Target, the phosphocarrier protein HPr from Brockia lithotrophica: MRMAEVTLERCLGLEDLVALVDLAESFSSEIYLHKGGVHVNVKSLLGLACVPLRRGERFTLVLHGTDEEEALGKLVRFFSASGSSCREG

Starting binder, a 77-residue helical minibinder: SPKLRAEYQRVKSQMINLLKENDWAKLRENPEFMRLLAQFAATVEEAEHGHLSDAEMRAAIARQRELLPKLKAIANQ

The site on HPr is a largely nonpolar patch of helical residues, including Leu14, Val18, Leu45, Leu46, Ala49 and Cys50, with Arg54 and Arg87 in nearby loops. All structures and binding outcomes here are computed predictions, not measurements. Every swap is in the binder, and each mutant is made from and compared with the incumbent, the best design so far.

## Mutant 1

Q: Met34, in binder helix 3, rests against target Cys50. How does Met34→Arg fare?

A: It ranks far lower. Arg34 sits near target Arg54, and binder Leu19 loses target Leu14. Trading a nonpolar contact for repulsion between positive charges is the likely cost.

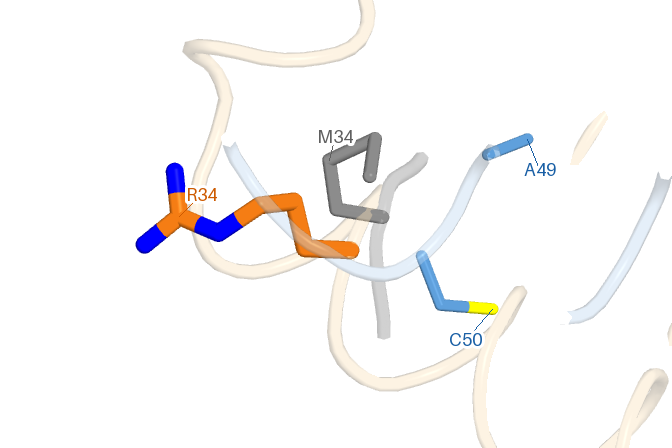
Met34→Arg beside target Ala49 and Cys50, with the old side chain gray, the new one orange and target residues blue. Dashes in these pictures mark polar contacts in a single prediction; the text follows the consensus of the predictions, so the two can differ.

## Mutant 2

Q: Met15, in helix 1, lies against target Leu46. What does Met15→Leu do?

A: The mutant ranks lower. Leu15 still meets target Leu46, as binder Lys12 now does, but binder Leu19, Glu29 and Met34 lose their contacts. The branched side chain may shift how the binder sits.

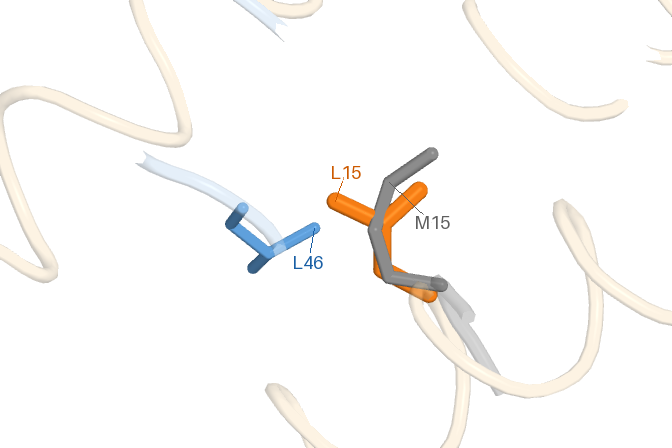
Met15→Leu beside target Leu46.

## Mutant 3

Q: Lys20, in helix 1, touches target Leu14, while Ala25, in helix 2, has no regular partner. What follows from Lys20→Phe with Ala25→Asp?

A: The pair ranks higher and becomes the incumbent. Phe20 covers target Leu14, Val18 and Leu45, and Asp25 meets target Arg87. Binder Ile16 loses target Leu45, and binder Glu29 its salt bridge to target Arg54. A ring on nonpolar surface and an acid beside arginine both make sense, but neither can be credited alone.

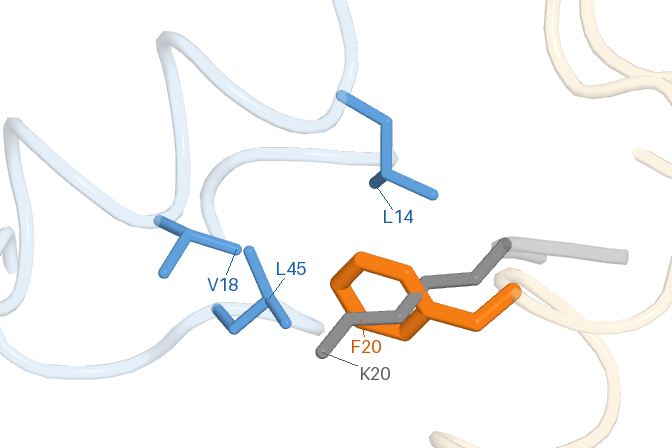
Lys20→Phe with target Leu14, Val18 and Leu45.

## Mutant 4

Q: Leu19, in helix 1, only grazes target Leu14, Leu46 and Ala49. Where does Leu19→His land?

A: Far lower, with no reliable binding arrangement predicted. A polar ring is probably unwelcome among these nonpolar groups, however light the leucine's contact.

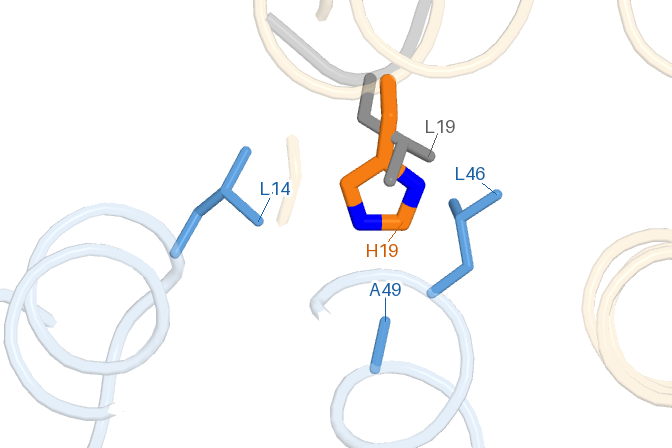
Leu19→His, overlaid on the earlier design's pose, near target Leu14, Leu46 and Ala49.

## Mutant 5

Q: Met34 still leans on target Cys50. What about Met34→Phe?

A: This ranks lower, although Phe34 reaches target Cys50, Val51 and Pro52, and binder Asp25 gains target Cys86. The contacts do not explain the drop; perhaps a rigid ring fits less well than flexible methionine.

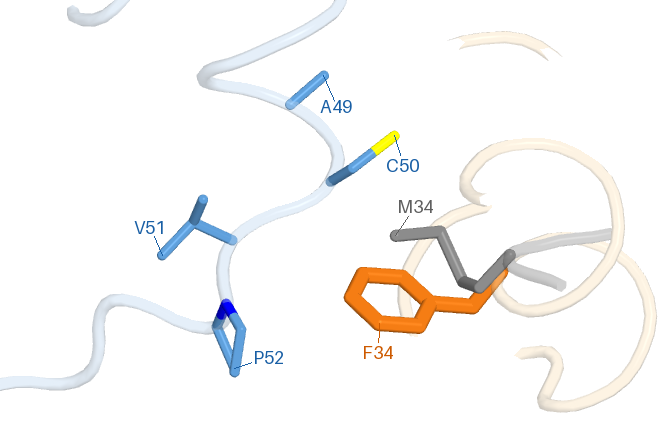
Met34→Phe with target Ala49, Cys50, Val51 and Pro52.

## Mutant 6

Q: Binder His49, in helix 3, hydrogen-bonds to target Asn41. What is the effect of His49→Ala?

A: The ranking holds about level, and the incumbent stays. The bond disappears, as does binder Phe20's contact with target Leu45, so both appear dispensable.

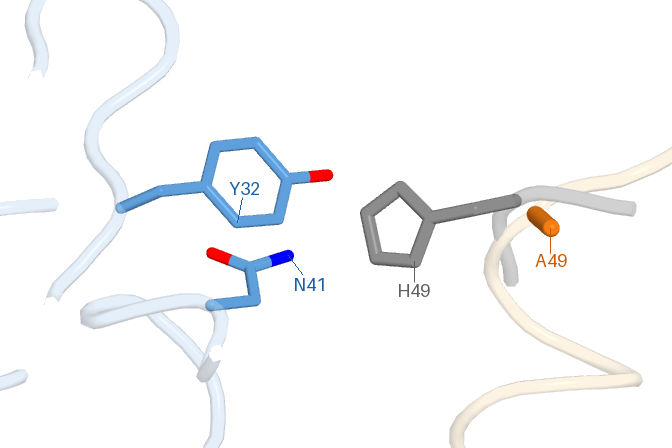
His49→Ala near target Tyr32 and Asn41.

## Mutant 7

Q: Trp24, in helix 2, sits against target Leu14 and Ala49. How does Trp24→Phe compare?

A: It ranks higher and takes over as incumbent. Phe24 keeps both partners, binder Asp25 gains target Cys86, and binder Glu29 again pairs with target Arg54. The smaller ring may let helix 2 settle closer to the target's loops.

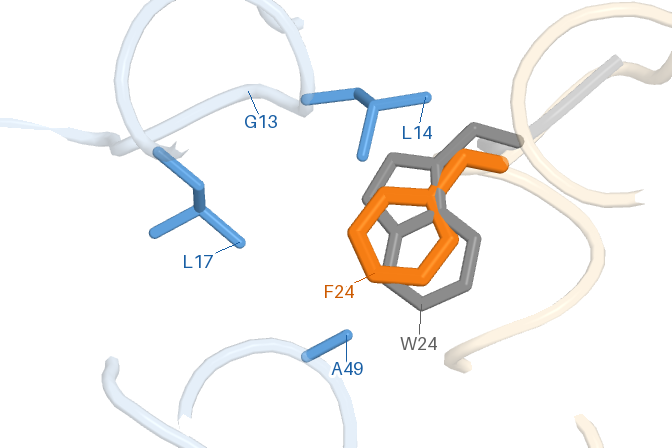
Trp24→Phe with target Gly13, Leu14, Leu17 and Ala49.

## Mutant 8

Q: Binder Ala41, in helix 3, contacts target Leu46. What comes of Ala41→Val?

A: It ranks about the same and is not kept. Val41 adds target Cys50, but binder Ala38 loses that residue and binder His49 loses its hydrogen bond. The extra bulk seems merely to redistribute contact.

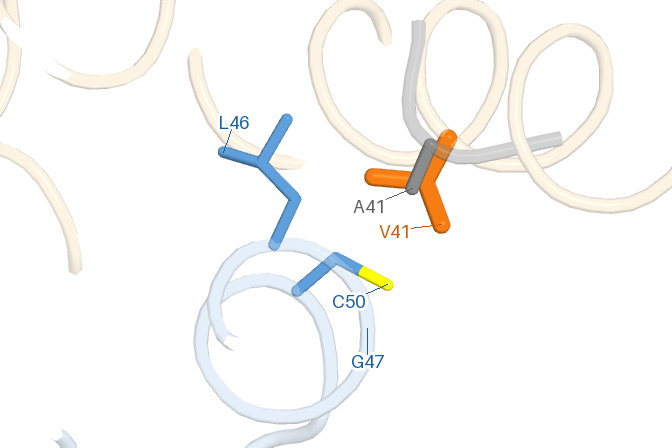
Ala41→Val beside target Leu46, Gly47 and Cys50.

## Mutant 9

Q: Asp25 touches target Cys86 and holds target Arg87 by a salt bridge and a hydrogen bond to its backbone. What happens with Asp25→Pro?

A: The mutant ranks far lower. Pro25 has no lasting partner. Binder Arg28 also loses its bond to the backbone of target Leu12, Glu29 its salt bridge, and Leu37 its contact with target Ala49. Removing the acid probably frees the target's tail, and proline may also disturb helix 2.

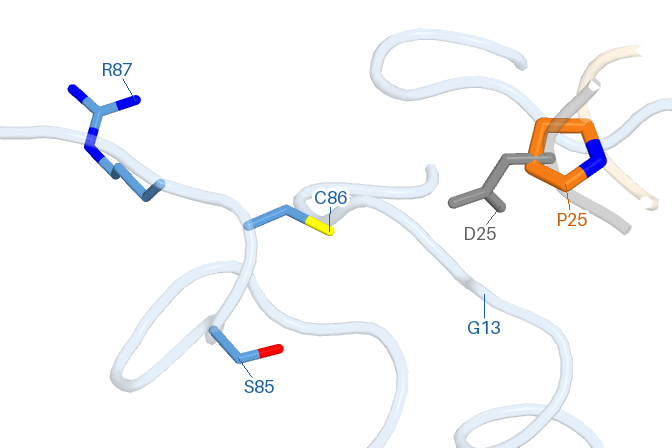
Asp25→Pro near target Gly13, Ser85, Cys86 and Arg87.

## Mutant 10

Q: Glu29, in helix 2, forms a salt bridge with target Arg54. How does Glu29→Gln do?

A: Its rank is essentially unchanged, so Glu29 remains. Gln29 touches target Gly89 instead. The bridge seems to contribute little, as is common for exposed charge pairs.

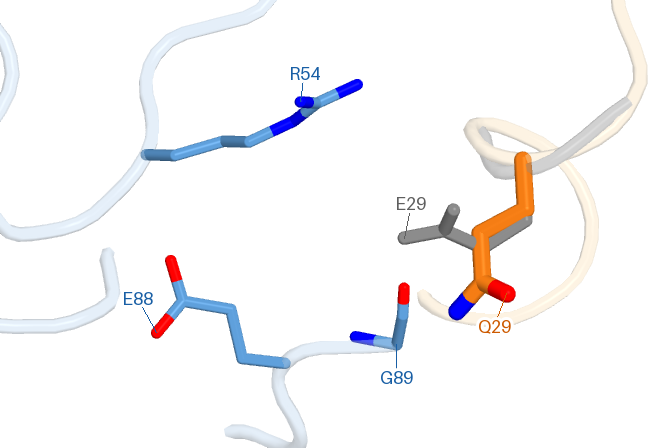
Glu29→Gln near target Arg54, Glu88 and Gly89.

## Mutant 11

Q: Leu37, in helix 3, nestles against target Ala49 and Cys50. What does Leu37→Met bring?

A: It ranks lower. Met37 keeps both partners, but binder Leu19 loses target Leu14, Ala38 loses target Cys50, and Glu29 loses its bridge. Leucine's compact shape probably seats the surrounding residues better.

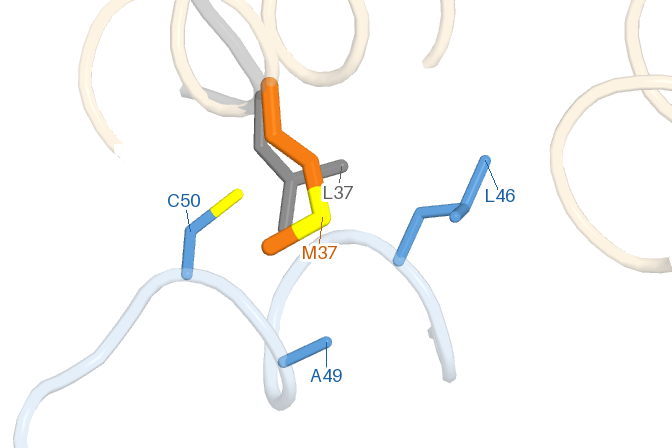
Leu37→Met with target Leu46, Ala49 and Cys50.

## Mutant 12

Q: Asp23, in the loop before helix 2, makes a salt bridge to target Arg87. Where does Asp23→Gln rank?

A: Lower than the incumbent. Neutral Gln23 finds no consistent partner, suggesting that negative charge beside this arginine is useful.

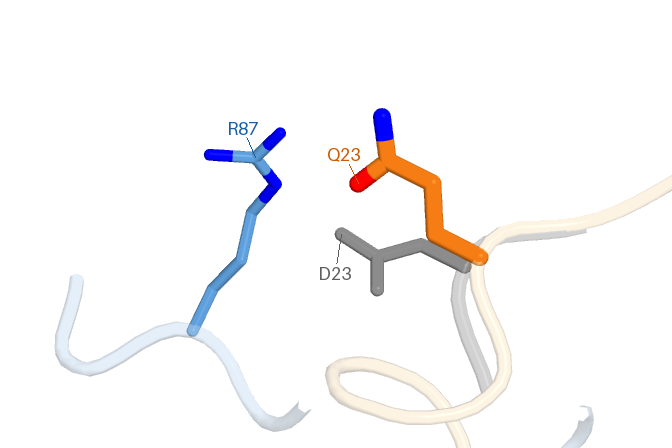
Asp23→Gln near target Arg87.

## Mutant 13

Q: Arg28, in helix 2, hydrogen-bonds to the backbone of target Leu12, and Phe40, in helix 3, lies on target Leu46. How do Arg28→Glu and Phe40→Asn fare together?

A: They rank far lower, and the model cannot place the binder with confidence. Glutamate cannot donate arginine's hydrogen bond, and asparagine is poor cover for a leucine. Either or both could be responsible.

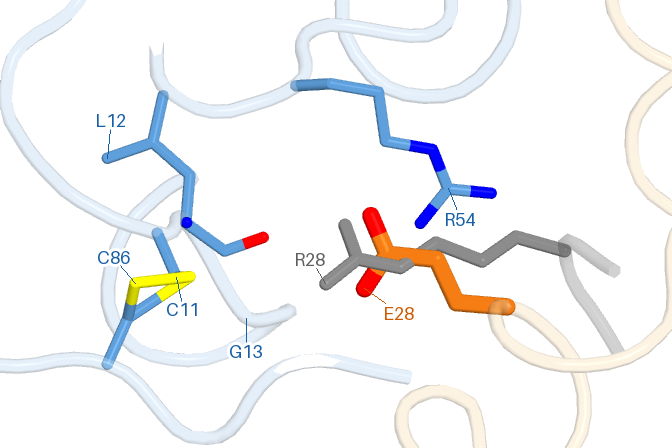
Arg28→Glu near target Cys11, Leu12, Gly13, Arg54 and Cys86.

## Mutant 14

Q: Asp23 pairs with target Arg87, and Leu37 touches target Ala49 and Cys50. What results from Asp23→Tyr with Leu37→Phe?

A: This mutant ranks far lower. Tyr23 gives up the salt bridge. Phe37 adds target Leu46, but binder Ala38 and Ala41 lose their contacts, as if the ring props helix 3 away. Lost charge and crowding may both contribute.

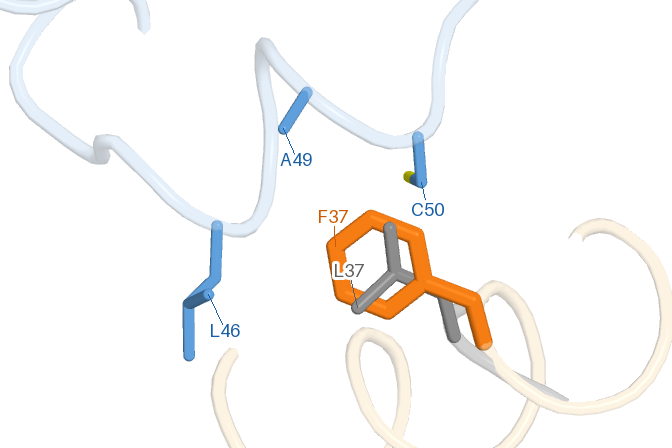
Leu37→Phe with target Leu46, Ala49 and Cys50.

## Mutant 15

Q: Tyr8, in helix 1, makes no sustained contact with HPr. What does Tyr8→His do?

A: It ranks higher and is the new incumbent. His8 has no regular target partner either, and binder His49 loses its bond to target Asn41. The contacts leave the gain unexplained; it may arise within the binder's own fold.

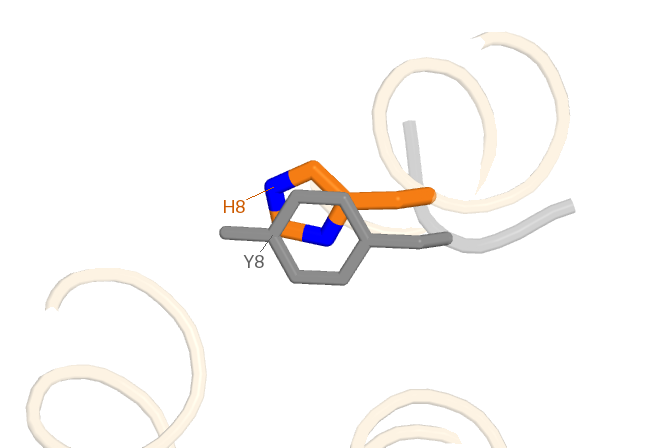
Tyr8→His, with no target residue near enough to be drawn.

## Mutant 16

Q: Glu29 pairs with target Arg54, and Met34 touches target Cys50. How does Glu29→Trp with Met34→Trp compare?

A: The combination ranks lower. Trp29 lies against target Pro52 and Arg54 without a salt bridge, while Trp34 touches target Cys50 and hydrogen-bonds to its backbone. A poor fit for rings at 34 would agree with the phenylalanine result, but these two swaps cannot be separated.

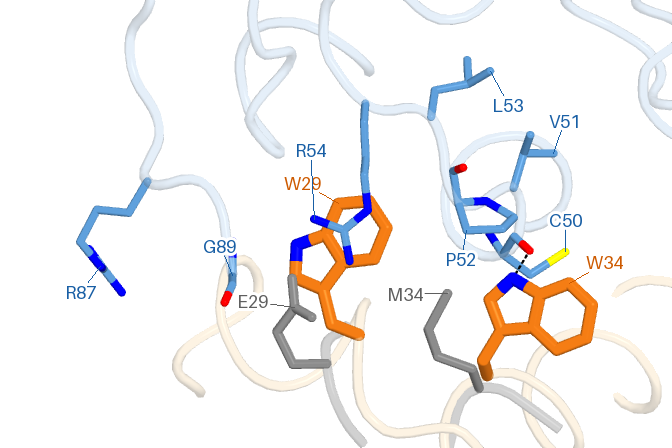
Glu29→Trp and Met34→Trp, with target residues including Cys50, Pro52 and Arg54.

## Mutant 17

Q: Lys26, in helix 2, just brushes target Arg87. What follows from Lys26→Gln?

A: The two designs rank about equally, and the incumbent stays. Gln26 is just as marginal a neighbor of target Arg87, so charge here probably matters little.

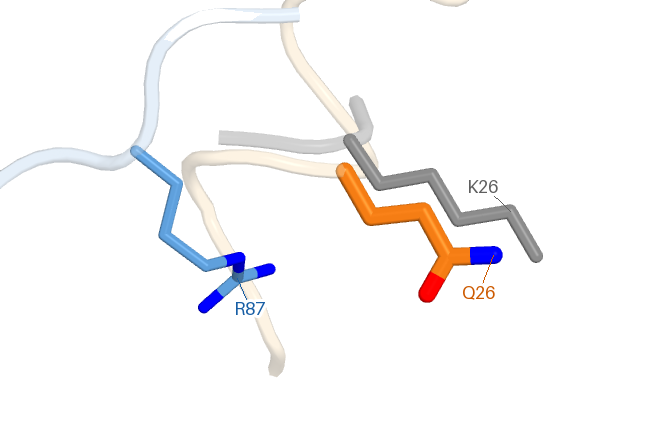
Lys26→Gln near target Arg87.

## What HPr wants from a binder

The best design is mutant 15, carrying Tyr8→His, Lys20→Phe, Trp24→Phe and Ala25→Asp. It ranks far higher than the start, and its interface is predicted with confidence.

Its sequence: SPKLRAEHQRVKSQMINLLFENDFDKLRENPEFMRLLAQFAATVEEAEHGHLSDAEMRAAIARQRELLPKLKAIANQ

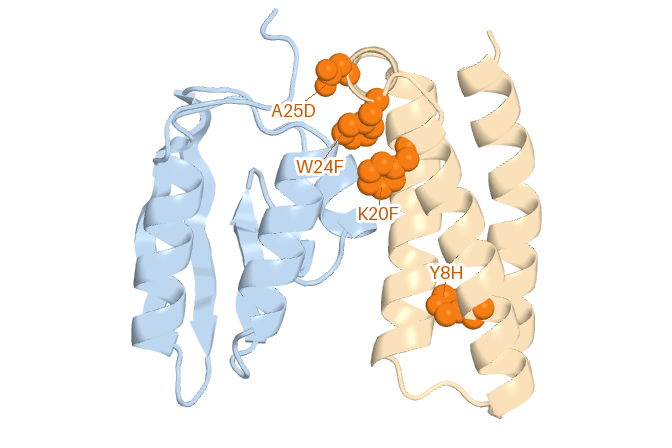
The whole final complex, with the target pale blue, the binder pale orange and side chains that differ from the start as orange spheres.

The predictions favor well-fitted nonpolar side chains over the central patch. Binder Met15, Ile16, Phe40 and Ala41 cover target Leu46. Binder Leu19, Phe20 and Phe24 gather around target Leu14, with phenylalanine preferred to tryptophan at 24. Binder Met34, Leu37 and Ala38 cover target Cys50. Shape counts as well as greasiness: methionine is favored at binder positions 15 and 34, but leucine at 37.

At the edge, the models favor binder Asp23 and Asp25 beside target Arg87, and the best design retains Arg28's bond to the backbone of target Leu12. Binder positions 26, 29 and 49 tolerate the neutral replacements tried, and 41 accepts valine. Histidine is preferred to tyrosine at 8, for reasons the interface does not show.

The predictions argue against a polar ring at binder position 19, positive charge or a bulky ring at 34, loss of the acid at 23, and proline at 25. The paired changes at 28 and 40, and at 23 and 37, are also disfavored. Extra contacts alone do not ensure better predicted binding.